# A minibinder against a Paenibacillus nuclease-related domain

The target, from a Paenibacillus nuclease-related domain-containing protein: MLPNSKSRTGYTQIDHIVISPYCLFVIETKNYNGEIKGGRTDQQWSVSNRYKMYNPLKQNYGHIKAIESLLKSVAAVKFISMVSFTMRCRFSIDPELRKIHSDELVVYDVELSEFISRKLVSLKTGTPEPSISAAQAQTIYDHLVQANITDAEIRKLHVQRIKGNNTKHQ

The starting binder, 75 residues long: MSSKIYIESAPLSPDDELFIITFNDYKYDPDKPRVFLYVENNKLYTSRLDDDDDDDDIDKFISKLESKKYTKVIN

Here is the predicted structure of the unmutated complex.
């Protein structure tokens, strides 16, 4: 878990970060089944018209802001937001979120590595020089590892608050 | 319970090195899919481990990942 002074719990759980010469990919993973409906700006998305989840792009934006705050002394970096679902889903979402030029992407887990690779090619073509040097990448990596919260008691409290908050979403 | 960080630092090409950090503590969130990103033979892959009940398959994959030269595990 990473520190986040703006979150209700003071922390944020991020699943994956990919540091590249052109951007940071911040990846949120979801384990739902059924039809996923939602738009970029909605507060909630629906699953099979039966369950609502907090808009995962807004959730991942919160993760990105936490990372940005941790890295404010290191570099200003471009972020790519990715939300990954299982193949048991069917997307009925804003089609822009499926296009490689978007900086917010919604993907199936089986295509996650392909989208990352294609996004990197796209960014490299548009910007021939890397925006993140090898030294900056190492510093970013060191900051994220040092900031990681591993205390089991703190993690347990965070999970309990997240579950309580999810049951209150409409 | 300790969270683990899985780290891989590997090139996709001479100019495109990636640092892949997995913070996912799947033991605390059983509703999260077991997805890992890794580089093998200069290509990025996604490994999806099913949500089924075989923790031995997960442990075997993690052990294989931890044995790679460019993979580090931080507790």
């Amino acid at each position: 878990m990473l520190p986040n002074s703006k979150s209700r719990t003071g922390y944020t759980q991020i699943d994956h970060i990919v540091i590249s010469p052109y951007c940071l990919f911040v990846i949120e993973t979801k384990n739902y089944n059924g039809e996923i409906k939602g738009g970029r700006t909605d507060q909630q998305w629906s699953v099979s018209n039966r369950y609502k989840m907090y808009n995962p792009l807004k959730q991942n934006y919160g993760h990105i802001k936490a990372i940005e705050s941790l890295l404010k002394s290191v570099a200003a970096v471009k972020f790519i937001s990715m939300v990954s679902f299982t193949m048991r889903c069917r997307f009925s979402i804003d089609p822009e979120l499926r296009k490689i030029h978007s900086d917010e992407l919604v993907v199936y887990d089986v295509e996650l590595s392909e989208f990352i690779s294609r996004k990197l090619v796209s960014l490299k073509t548009g910007t021939p020089e890397p925006s993140i040097s090898a030294a900056q990448a190492q510093t970013i990596y060191d900051h994220l590892v040092q900031a990681n919260i591993t205390d089991a008691e703190i993690r347990k409290l965070h999970v309990q608050r997240i579950k309580g908050n999810n049951t209150k979403h409409q | 319970m300790s969270s683990k960080i899985y780290i891989e630092s590997a090139p996709l090409s001479p100019d495109d090195e990636l640092f892949i950090i997995t913070f996912n503590d799947y033991k605390y969130d059983p509703d999260k899919p077991r997805v890992f990103l890794y580089v093998e033979n200069n290509k990025l892959y996604t490994s999806r481990l099913d949500d089924d009940d075989d923790d031995d398959d997960i442990d075997k994959f993690i052990s294989k990942l931890e044995s790679k030269k460019y993979t580090k595990v931080i507790n």

At the site, binder strand 2 pairs with the backbone of target Asp15, Ile17 and Ile19. On one side of this pairing lies the target helix bearing Tyr141 and Leu144. On the other, binder strands 3 and 4 face target His16 and the helix bearing Leu112, Ser113 and Ile116. Charged residues line the rim.

All structures here are predicted, and each verdict on binding is computed from a modelled interface rather than measured. Every variant is made from, and compared with, the best design so far, called the parent sequence.

## Strands 3 and 4 and the nearby loops

The first variant combines D31E and L37P. Binder Asp31, in a loop, only grazes target Asn31, while Leu37 in strand 3 rests against target His16, Leu112 and Ile116. The variant ranks far lower and is dropped. It cannot be placed on the target with confidence. Proline lacks a backbone NH and may disrupt the strand, although its effect cannot be separated from that of D31E.

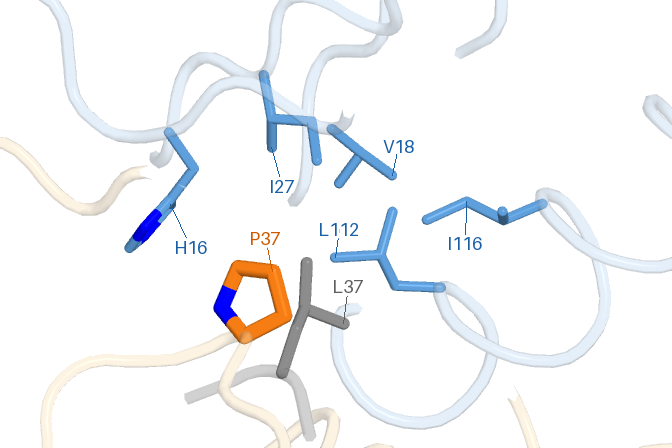
L37P is shown with target His16, Leu112 and Ile116, with the old side chain in gray, the new in orange and target residues in blue. Each close-up shows one of several predicted models, with close polar atoms joined by dashes; only those that persist from model to model count as bonds in the text.

Y45E replaces a strand 4 tyrosine that just brushes target Ser113. Predicted binding is essentially unchanged, and the parent sequence stays. The glutamate makes equally little contact, suggesting that this side chain contributes little to the interface.

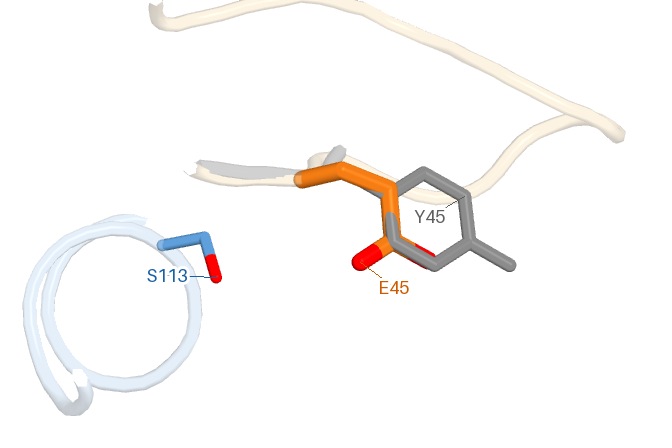
Y45E is shown beside target Ser113.

Its neighbour, binder Thr46, hydrogen bonds to both the backbone and the side chain of target Ser113. With T46K, computed binding goes down, so the threonine is retained. The lysine lies against target Asp109 and gives up both bonds, while binder Leu37 loses target Ile116. The longer, charged side chain apparently finds nothing to replace those hydrogen bonds.

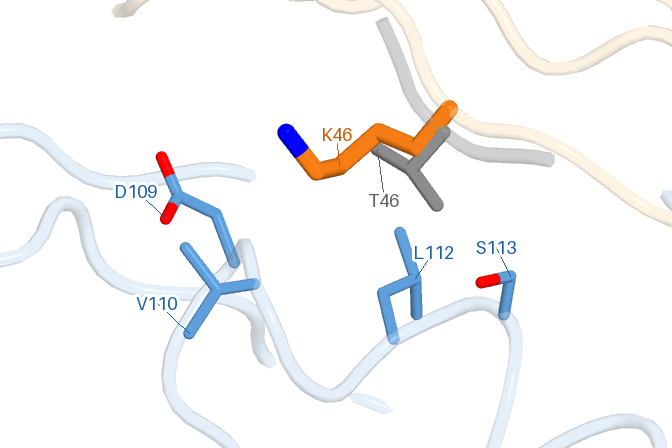
T46K is shown with target Asp109, Val110, Leu112 and Ser113.

D16R and K32Y alter two binder loops. Asp16 forms a salt bridge with target Lys124. Binder Lys32, though close to the like charge of target Lys30, forms salt bridges with target Asp15 and Glu28 and a hydrogen bond to the Thr29 backbone. Predicted binding is far weaker, and neither mutation is kept. No reliable pose emerges. Reversing one charge and removing the other probably spoils the electrostatic match, but either could dominate.

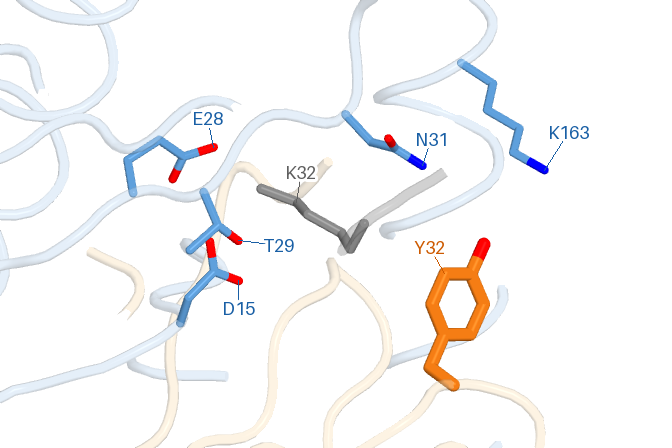
K32Y is shown with the variant laid onto the earlier design's pose, near target Asp15, Glu28 and Thr29.

L37S and L44T put small polar residues in place of two leucines. Binder Leu37 contacts target His16, Leu112 and Ile116, and Leu44 in strand 4 contacts target Ser113 and Ile116. The modelled interaction gets much weaker, so both leucines stay. The new serine hardly reaches the target, the threonine holds target Ser113 but not Ile116, and the binder shifts position. Lost hydrophobic cover is a likely cause, with each mutation's share unknown.

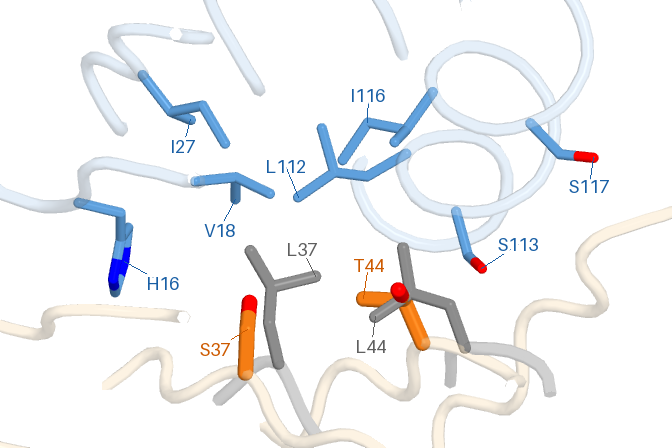
L37S and L44T are shown with target His16, Leu112, Ser113 and Ile116.

R48H changes a strand 4 arginine that forms a salt bridge with target Asp109. The variant ranks about level with the parent sequence and is not adopted. Histidine only skims target Asp109 and Val110, while binder Ser3 gains a hydrogen bond to target Arg155. The salt bridge may be dispensable, or its loss may be offset elsewhere.

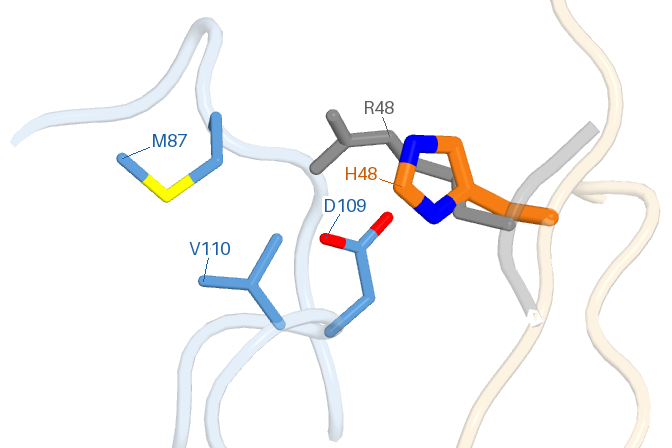
R48H is shown with target Met87, Asp109 and Val110.

## Strand 1 and its flanking loops

E17D shortens a loop residue that lightly touches target Ile19, Ser20 and Pro21. Computed binding holds steady, and the parent sequence stands. The aspartate settles against target Pro21, with a few contacts gained or lost elsewhere. Keeping the charge at a peripheral position plausibly makes this a mild change.

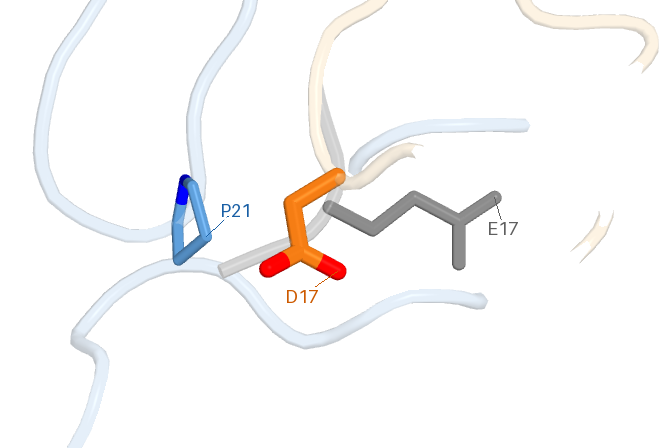
E17D is shown beside target Pro21.

The next variant pairs I5M with D51N, both in loops. Binder Ile5 lies against target Asn148, and binder Asp51 scarcely meets target Asn31. Predicted binding is about the same, and neither mutation is carried forward. Methionine extends its reach to target Val145, whereas asparagine has no steady partner. These changes at the rim seem either to matter little or to cancel.

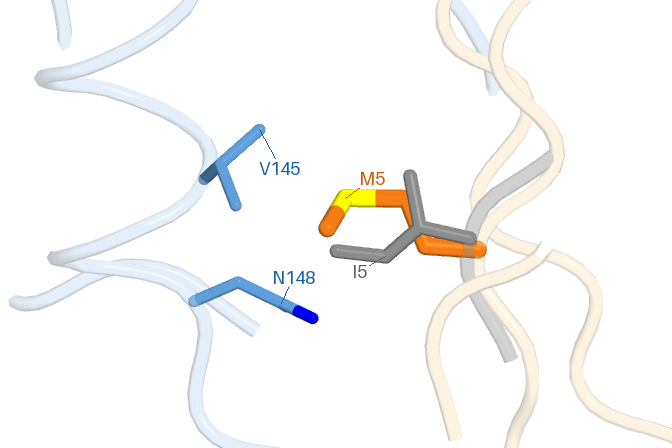
I5M is shown with target Val145 and Asn148.

D15W puts a large aromatic in place of binder Asp15, a loop residue in marginal contact with target Pro21 and Lys124. The variant ranks far higher and becomes the parent sequence. Tryptophan itself only grazes target Pro21, so its own contacts do not explain the gain. Elsewhere, binder Tyr6 and Glu8 now meet target Val110, and binder Ala10 meets target Ser113. Binder Ile5, Ile7 and Leu37 lose target Asn148, Tyr141 and Ile116, respectively. The mutation may act indirectly, by favoring a different placement of strand 1.

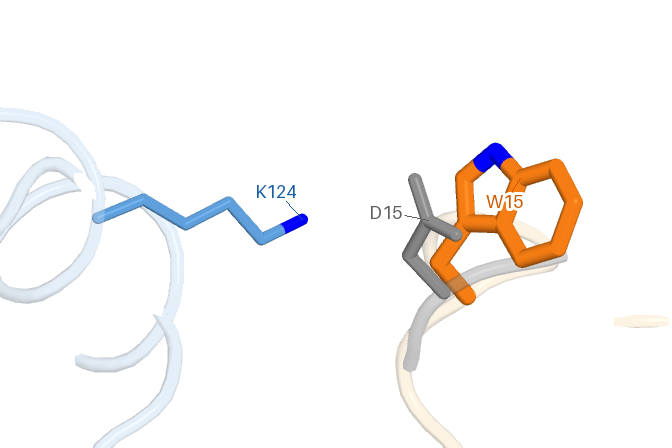
D15W is shown with target Lys124.

E8Y and Y70D come together. Binder Glu8 in strand 1 now rests on target Val110, while the loop residue Tyr70 brushes target Gln138 and Tyr141. Computed binding goes down sharply, and the pair is discarded. Neither new residue keeps a steady target contact. Binder Tyr6 and Ala10 lose contacts too, and Ile7 returns to target Tyr141. This suggests that the new arrangement of strand 1 is undone, though by which mutation is unclear.

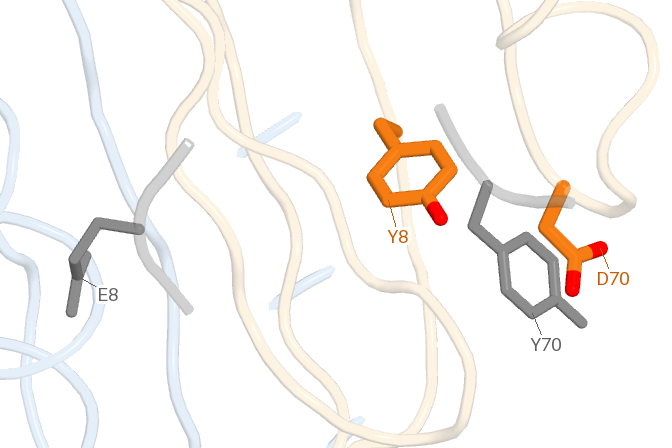
E8Y and Y70D are shown with the old binder laid onto the new pose and no target residue close enough to draw.

## Position 46 and the paired strand

T46Q revisits the binder threonine that hydrogen bonds to target Ser113. The modelled interaction is about as strong as before, and the parent sequence is retained. Glutamine bonds instead to the backbone of target Asp109 and leans on target Leu112. Unlike the earlier lysine, it finds a substitute hydrogen bond, which may explain why it is tolerated, although the parent sequences also differ.

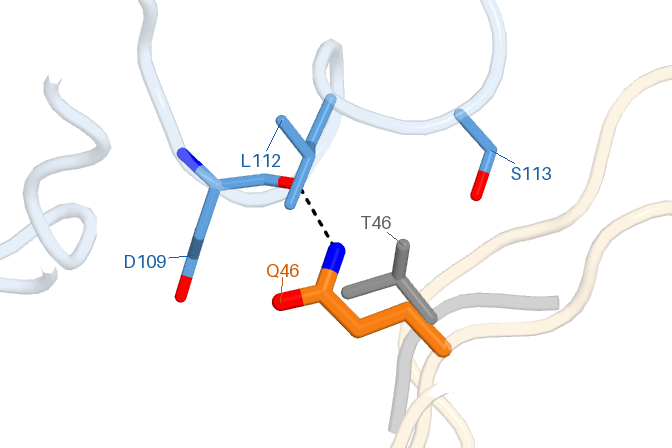
T46Q is shown with target Asp109, Leu112 and Ser113.

In strand 2, binder Phe19 pairs with the backbone of target Ile19 and sets its ring among target Ile19, Ala137, Gln138 and Tyr141. With F19Q, predicted binding is weaker, and the mutation is rejected. The backbone pairing survives, but contact with target Ala137 and Gln138 is lost. A flexible polar side chain probably fills this largely nonpolar space less well.

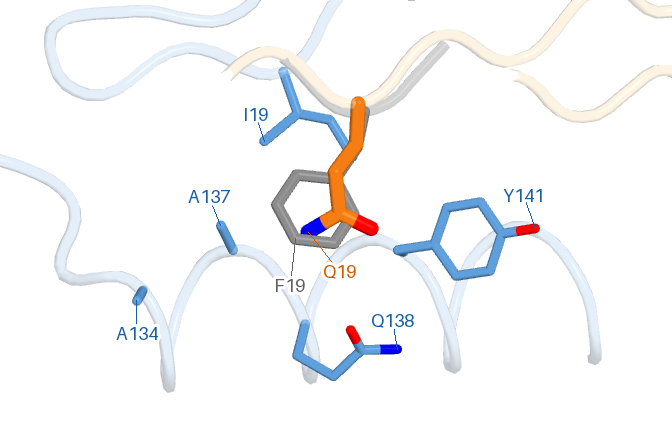
F19Q is shown with target Ile19, Ala137, Gln138 and Tyr141.

I21T changes the next residue on that face of the strand. Binder Ile21 pairs with the backbone of target Ile17 and nestles against target Tyr141, Leu144 and Val145. This variant ranks much lower, so isoleucine stays. Threonine preserves the pairing and even adds a hydrogen bond to the target Ile17 backbone, but loses target Leu144 and Val145. The extra bond apparently cannot repay the lost hydrophobic contact.

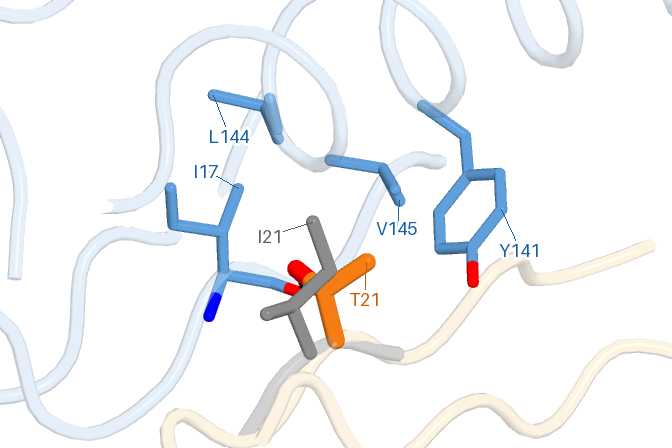
I21T is shown with target Ile17, Tyr141, Leu144 and Val145.

F19L substitutes an aliphatic side chain for the ring that contacts target Ile19, Ala137, Gln138 and Tyr141. The modelled interaction gets weaker, and phenylalanine is kept. Leucine maintains the backbone pairing and all of those partners except Gln138. Taken with F19Q, this suggests that hydrophobicity alone is insufficient and that the ring's size or shape matters.

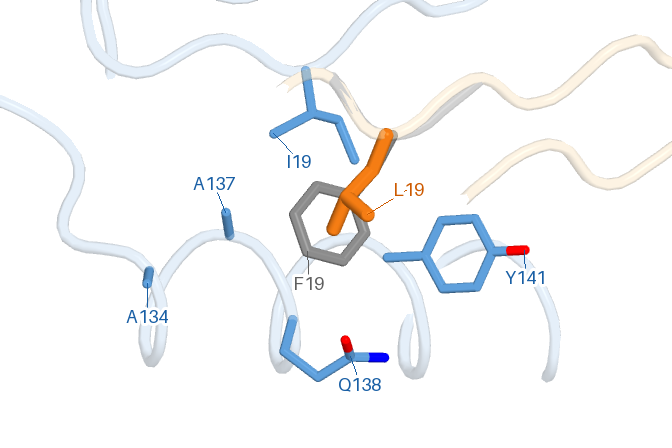
F19L is shown with target Ile19, Ala137, Gln138 and Tyr141.

## The surface around target His16

L37Y and Y45F alter strands 3 and 4. Binder Leu37 now contacts target His16 and Leu112, while binder Tyr45 just reaches target Ser113. Computed binding hardly moves, and the parent sequence is unchanged. The new tyrosine keeps leucine's partners and adds target Ile27, and the phenylalanine remains peripheral. Nearby, binder Val35 loses side-chain contact with target His16 and Thr29, so gains and losses may balance.

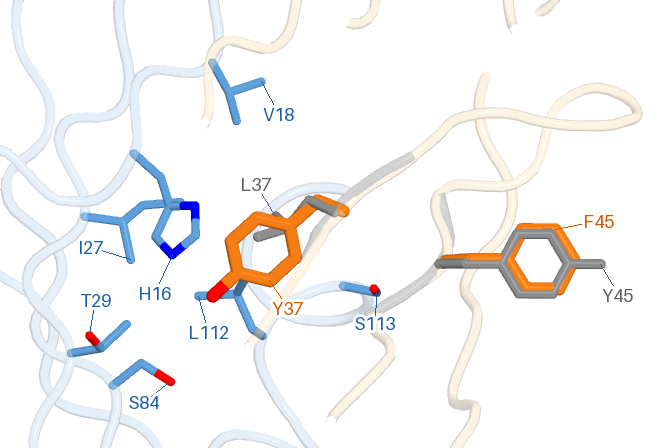
L37Y and Y45F are shown with target His16, Ile27, Leu112 and Ser113.

Another variant combines L37Y with D25N. Binder Asp25, in the loop after strand 2, forms a salt bridge with target Arg155, and binder Leu37 again starts against target His16 and Leu112. Predicted binding is stronger, and both mutations are carried forward. Asparagine touches target Gln13 and hydrogen bonds to target Asp15, Arg155 and the Ile14 backbone. Tyrosine again adds target Ile27, while binder Tyr28 and Asp29 gain target Ala152 and Val159, respectively. An amide both donates and accepts hydrogen bonds, which may suit a site flanked by opposite charges. The previous variant hints that D25N matters, but it is never tested alone, so the gain belongs to the pair.

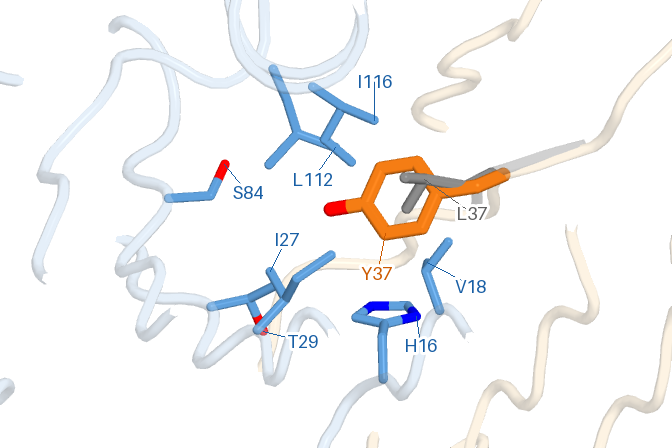
L37Y is shown with target His16, Ile27 and Leu112.

## The interface as a whole

The best design carries D15W, D25N and L37Y and ranks far higher than the start, with a confidently predicted interface.

Its sequence: MSSKIYIESAPLSPWDELFIITFNNYKYDPDKPRVFYYVENNKLYTSRLDDDDDDDDIDKFISKLESKKYTKVIN

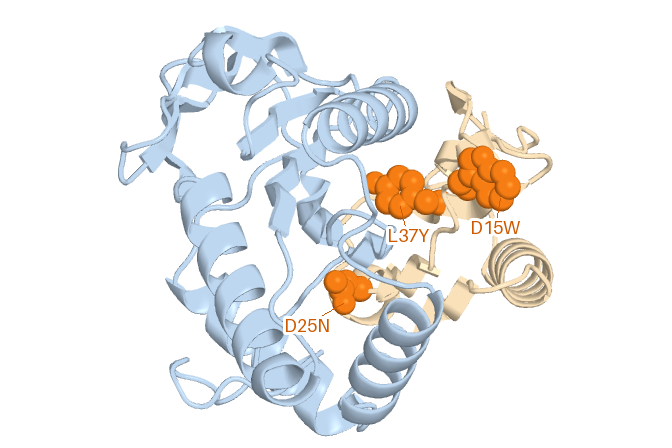
The whole final complex is shown with the target in pale blue, the binder in pale orange and the side chains that differ from the start as orange spheres.

The predictions favor a binder strand that pairs with target Asp15, Ile17 and Ile19 and presents hydrophobic side chains to the helix around target Tyr141. The clearest preferences are phenylalanine at binder position 19 and isoleucine at 21. On the other face, they favor leucine or tyrosine at binder position 37 together with leucine at 44, and a neutral hydrogen-bonding residue, threonine or glutamine, at 46.

Around this core, the models favor tryptophan at binder position 15, with strand 1 lying along target Val110 and Ser113, and asparagine at 25 in company with Tyr37. Binder Glu8, Asp16, Lys32 and Tyr70 seem worth preserving, though the evidence comes from paired mutations. Binder positions 5, 17, 45, 48 and 51 tolerate the substitutions tried. The predictions argue against smaller or polar residues at the hydrophobic positions, lysine at 46 and, less certainly, proline in strand 3 or disrupting the loop salt bridges at 16 and 32.